The target was a peptidase A2 domain-containing protein from Acidobacteriota.

Target sequence: MAHTFSFRIKHDYDTTKTGITIPVELTDGSNVVQIDAKLDTGASFCIFERAYGEMLGLNVEGGAQALVSTANSTFQAFGHWLTMTALGFQFDVMVYFAADENIRRSVLGRRGFIDQLRLCLIEHDGELYVSKYDDE

Starting nanobody, numbered sequentially along the chain: QVQLQESGGGLVQAGGSLRLSCAGSGRTDSISQVAWFRQAPGKEREFVSSIYYDDGETVYRDSVKGRFTIARDNAANAVYLQMNSLKPEDTAVYYCAAQSIYTGRLYWGQGTQVTVSS

Every structure and binding outcome here came from computation, and none was measured.

The first candidate, E57Y+L106Y, sharply reduced predicted affinity for the target. In the starting nanobody, E57 in CDR2 formed a salt bridge with target R111, and L106 in CDR3 rested against target W81. With both tyrosines, no reliable binding pose emerged. Lost charge or added bulk could have been responsible, and the starting design remained the current lead.

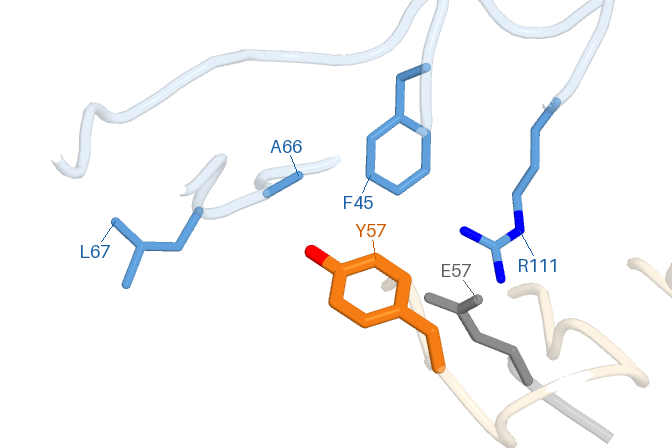
E57Y near target F45 and R111, with the old side chain gray, the new one orange and target residues blue. Dashes in these pictures mark polar contacts in a single prediction; the text follows the consensus of the predictions, so the two can differ.

Y102R+T103S, both in CDR3, appeared to improve modelled binding. Y102 had lain against target Y133 and D134, whereas arginine contacted only D134, a plausible partner for its positive charge. Serine kept the backbone hydrogen bond to target K132, and binder L106 gained contact with target D92. Neither edit was tested alone, and both went into the current lead.

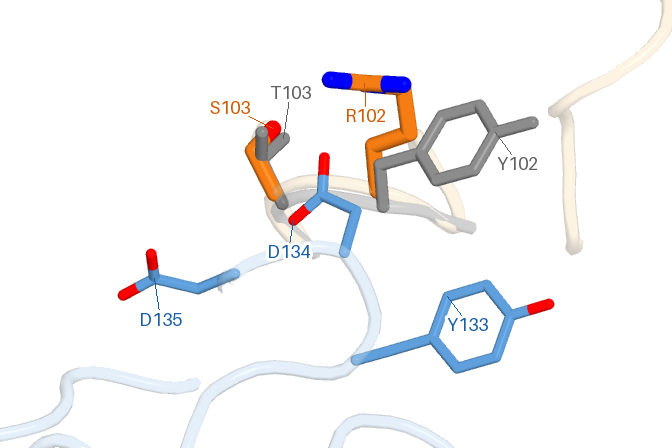
Y102R+T103S beside target Y133, D134 and D135.

Predicted binding after T58A+R105K remained comparable. Neither position, in CDR2 and CDR3 respectively, touched the target consistently before or after, which probably explains the tolerance. Binder L106 lost its contact with target D92, and the pair was set aside.

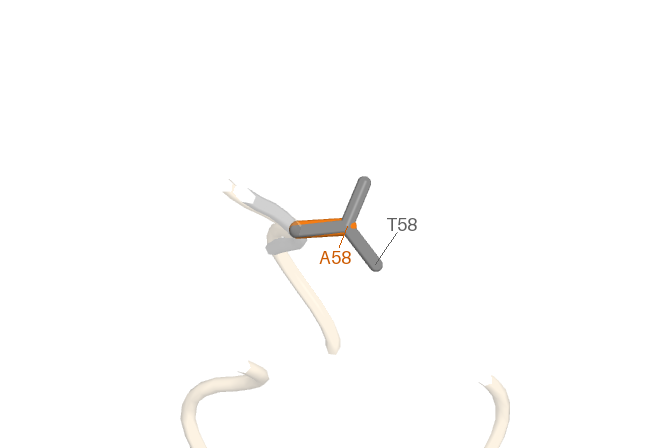
T58A, with no target residue close enough to draw.

The Y52L+L106M substitutions greatly reduced predicted affinity. Y52 in CDR2 had leaned on target R111, and L106 on target W81 and D92. The variant could not be placed on the target with confidence. Both replacements were hydrophobic, so the aromatic ring or the branched leucine shape may have mattered more than greasiness alone.

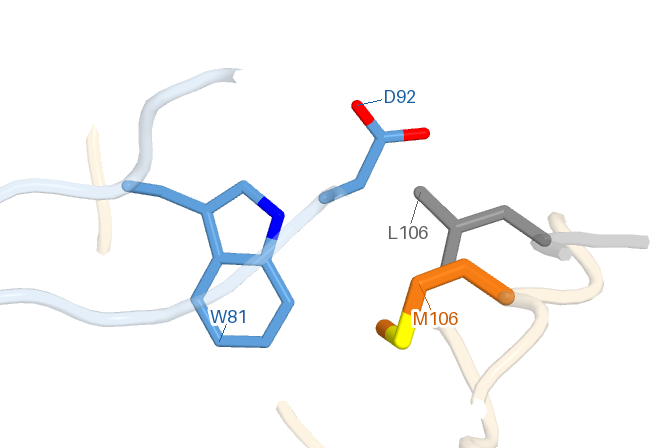
L106M beside target W81 and D92.

R102L+G104I appeared to have no effect on computed binding. Leucine only grazed target D134, but isoleucine, replacing a CDR3 glycine that had skimmed target Q116, reached target F89, F91 and K132. Binder R105 also engaged target Q90 and D92. Meanwhile, backbone hydrogen bonds from binder S103 to target K132 and from binder D62 to target G63 disappeared. Gains and losses may have cancelled, and the current lead stood.

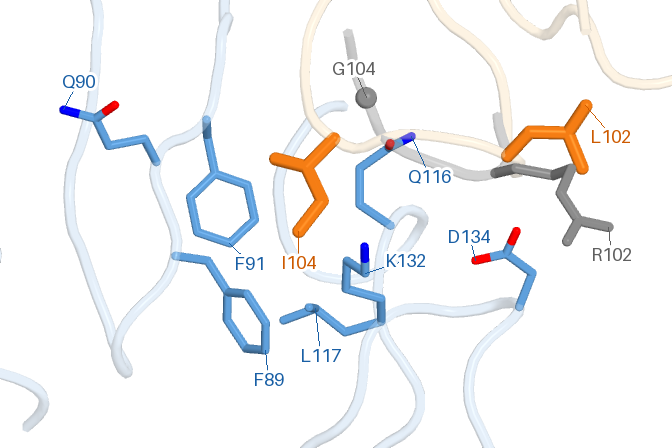
R102L+G104I among target F89, F91, Q116, K132 and D134.

Predicted binding after E57L+Q99H improved. Leucine traded the salt bridge with target R111 for hydrophobic contact with target F45. In CDR3, histidine preserved glutamine's hydrogen bond to the target D92 backbone and added packing against that residue and target W81. Binder Y52 now touched target F45 and hydrogen-bonded to target Y96, while framework F47 reached target A64. This closer fit around aromatic residues apparently outweighed the losses, which included the backbone bonds of binder D62 and S103. Both edits joined the current lead.

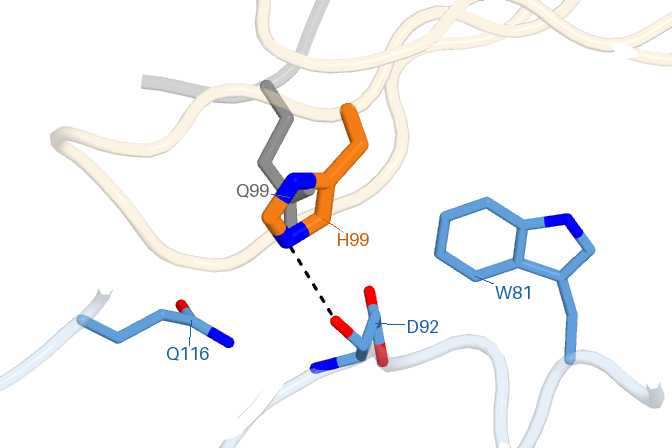
Q99H beside target W81, D92 and Q116.

The S30G+T58A+R105K substitutions enhanced predicted affinity. Position 30 in CDR1 and position 58 had no lasting target contact in either form, and K105 merely brushed target Q90 and D92, much as arginine had brushed D92. These contacts did not explain the gain. T58A+R105K had been neutral earlier, but on a different background, so S30G could not take sole credit. All three were carried forward.

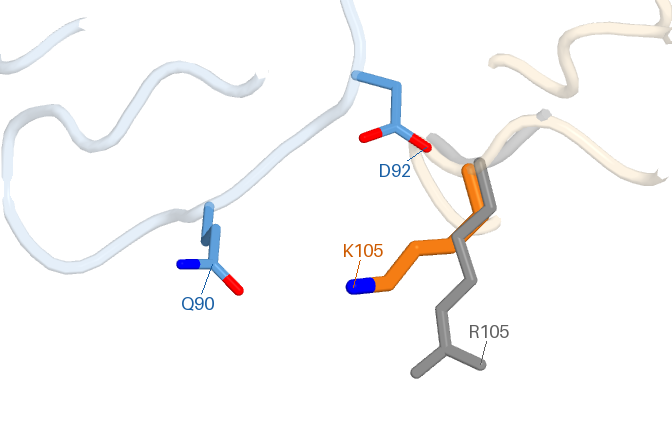
R105K near target Q90 and D92.

L57M+K105R appeared to leave modelled binding about the same. Methionine lay against target F45 as leucine had, consistent with either flexible or branched hydrophobes fitting there. Arginine formed a salt bridge with target D92, while framework K65 lost its hydrogen bond to target Q65. The new charge pair brought no net benefit, and the current lead was retained.

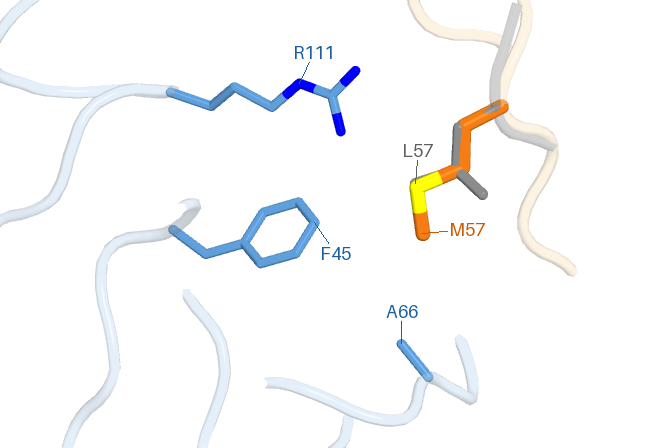
L57M near target F45, A66 and R111.

Predicted binding after L57M+H99Q+R102Y deteriorated. Methionine still met target F45. Glutamine kept the bond to the target D92 backbone but lacked histidine's packing on W81 and D92. Tyrosine exchanged the salt bridge that R102 by then made with target D134 for a backbone bond there and contact with target Y133. Binder F47 and Y52 also lost some packing. Since L57M had just been tolerated, the two reversions were the likelier causes, and the candidate was dropped.

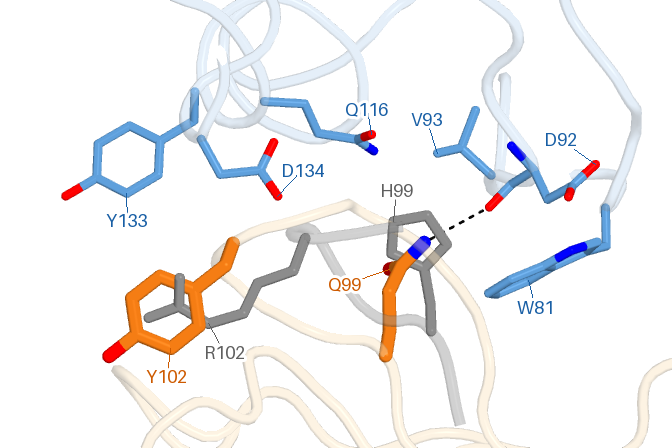
H99Q+R102Y with target W81, D92, Y133 and D134.

The S50V+S100T substitutions severely reduced predicted affinity, leaving no dependable pose. S50 in CDR2 had sat at the fringe of target W81 and M94, and S100 in CDR3 had no regular target contact. Both edits introduced branching near the backbone, which might have crowded the interface or distorted a loop, though the contacts left the cause open.

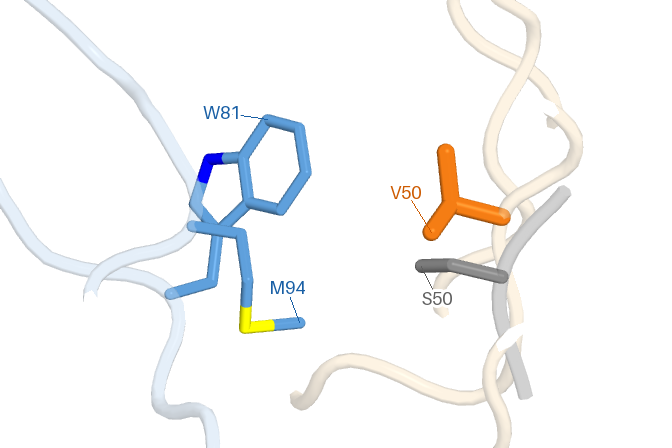
S50V beside target W81 and M94.

L57F+H99Y+S103E appeared to impair modelled binding greatly. Phenylalanine still touched target F45, tyrosine kept histidine's contacts and added a hydrogen bond to target Q116, and glutamate, like serine, hardly reached target K132. Elsewhere, binder F47 lost target G63, and the hydrogen bonds from binder Y52 to target Y96 and binder K65 to target Q65 vanished. Larger rings may have nudged the nanobody out of register. The current lead stayed.

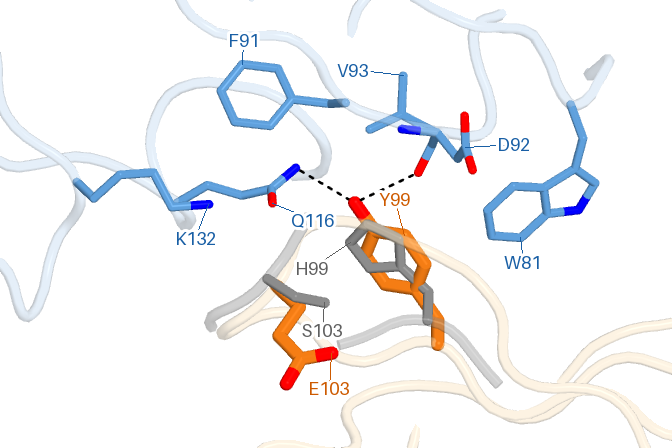
H99Y+S103E with target W81, D92, Q116 and K132.

Predicted binding after Y52D+I101K+R102T deteriorated drastically, and no trustworthy pose remained. The edits removed the ring that engaged target F45, Y96 and R111, put a charge where I101 in CDR3 nestled against target D115, Q116 and Y133, and eliminated the salt bridge to target D134. Although aspartate near R111 and lysine near D115 looked complementary, charge apparently could not make up for what was lost.

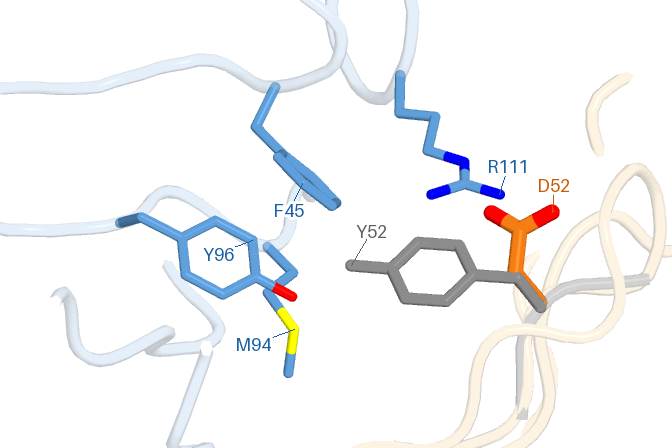
Y52D laid onto the earlier design's pose, with target F45, M94, Y96 and R111.

The Q33G+L57E substitutions reduced predicted affinity. Glycine removed a CDR1 contact with target W81, although binder A35 and S50 now engaged that ring. Glutamate recovered the salt bridge to target R111, but both position 57 and binder Y52 lost target F45, and Y52 lost its bond to target Y96. The salt bridge seemed a poor exchange, and neither edit was kept.

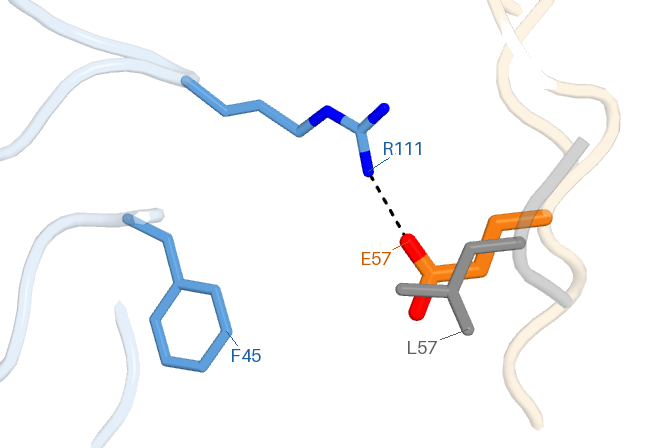
L57E between target F45 and R111.

D55G+I101M+L106Y appeared to impair computed binding severely, with no convincing pose. D55 in CDR2 had paired with target R111, I101 had fitted against target D115, Q116 and Y133, and L106 had touched target W81 while bonding through its backbone to target D92. This was another collapse involving L106Y, suggesting limited room there, although it never came alone.

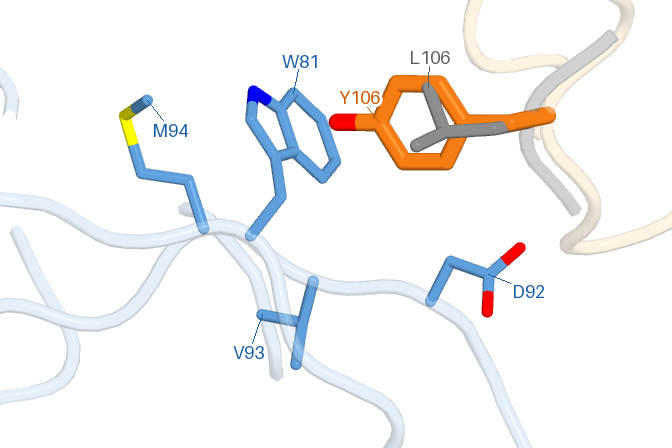
L106Y laid onto the earlier design's pose, with target W81, D92 and M94.

Predicted binding after L57E+H99K deteriorated. Lysine retained contact with target W81 and the bond to the target D92 backbone, and gained a hydrogen bond to target Q116, but no longer packed against D92. Glutamate again paired with target R111 as binder Y52 let go of target F45 and Y96. That repetition suggested a hydrophobe at position 57 helped seat Y52. The current lead was unchanged.

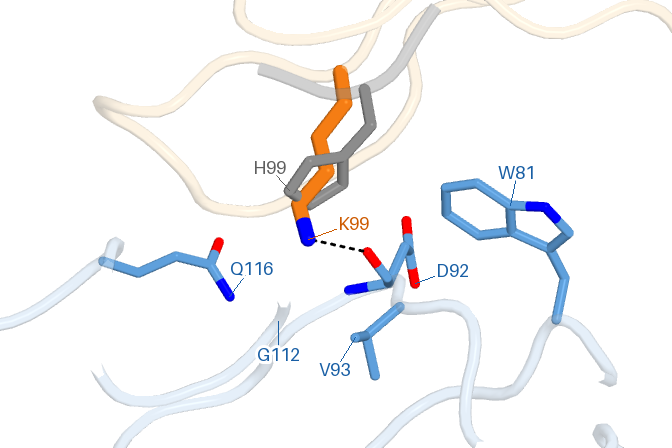
H99K with target W81, D92 and Q116.

The L57W+L106N substitutions strongly reduced predicted affinity. Tryptophan reached target A66 as well as F45, and asparagine touched target W81 and D92, hydrogen-bonding to the D92 backbone. However, binder F47 and H99 both lost W81, even as binder A35 and A97 gained it. A bulkier residue at 57 or a polar one at 106 may have shifted how the nanobody cradled that ring.

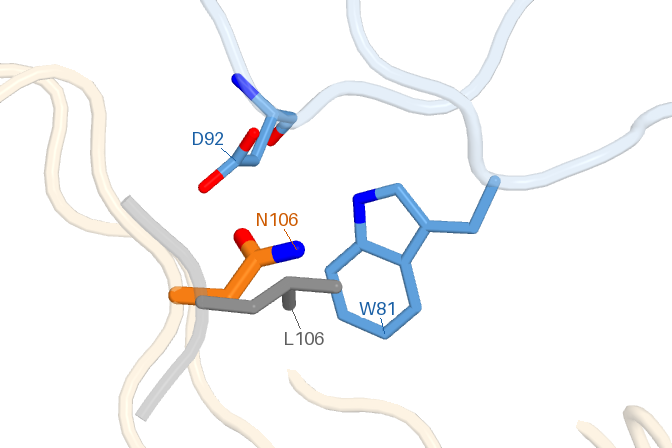
L106N beside target W81 and D92.

The best design overall was therefore the seventh candidate, carrying S30G+E57L+T58A+Q99H+Y102R+T103S+R105K. It was predicted to bind far better than the starting nanobody, with a confidently modelled interface.

Final sequence: QVQLQESGGGLVQAGGSLRLSCAGSGRTDGISQVAWFRQAPGKEREFVSSIYYDDGLAVYRDSVKGRFTIARDNAANAVYLQMNSLKPEDTAVYYCAAHSIRSGKLYWGQGTQVTVSS

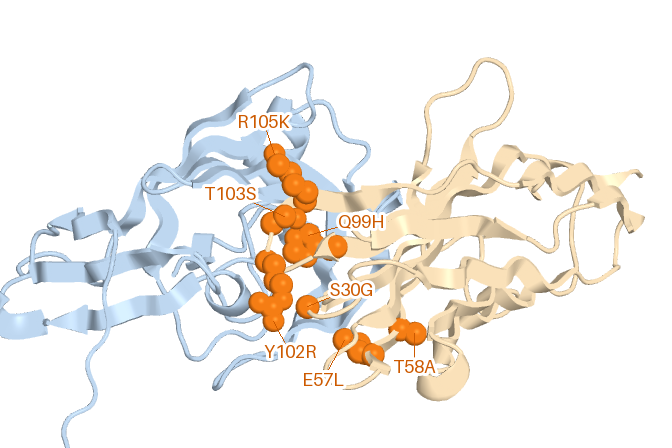
The final complex, with the target pale blue, the binder pale orange and side chains that differ from the start as orange spheres.

Taken together, the predictions favored a binder that surrounded W81, on a target strand, with Q33, F37, F47, H99 and L106, while CDR3 hydrogen-bonded to target D92 through backbone atoms. Around the target's loop residues F45 and R111, they favored tyrosine at binder 52, a medium-sized hydrophobe such as leucine or methionine at 57, and acidic D54 and D55 to pair with the arginine. Farther along, they favored hydrophobic I101 against target D115, Q116 and Y133, and positively charged R102 beside target D134. Framework contacts with target G62 through Q65 completed the interface.

The predictions disfavored glutamate or aromatic rings at binder 57, replacing H99, Y52, I101 or L106, and branching at the serine pair 50 and 100. Because edits always came in groups, each warning remained an inference. Across the series, an added salt bridge or hydrogen bond seemed less valuable than preserving the modelled fit around the target's aromatic residues.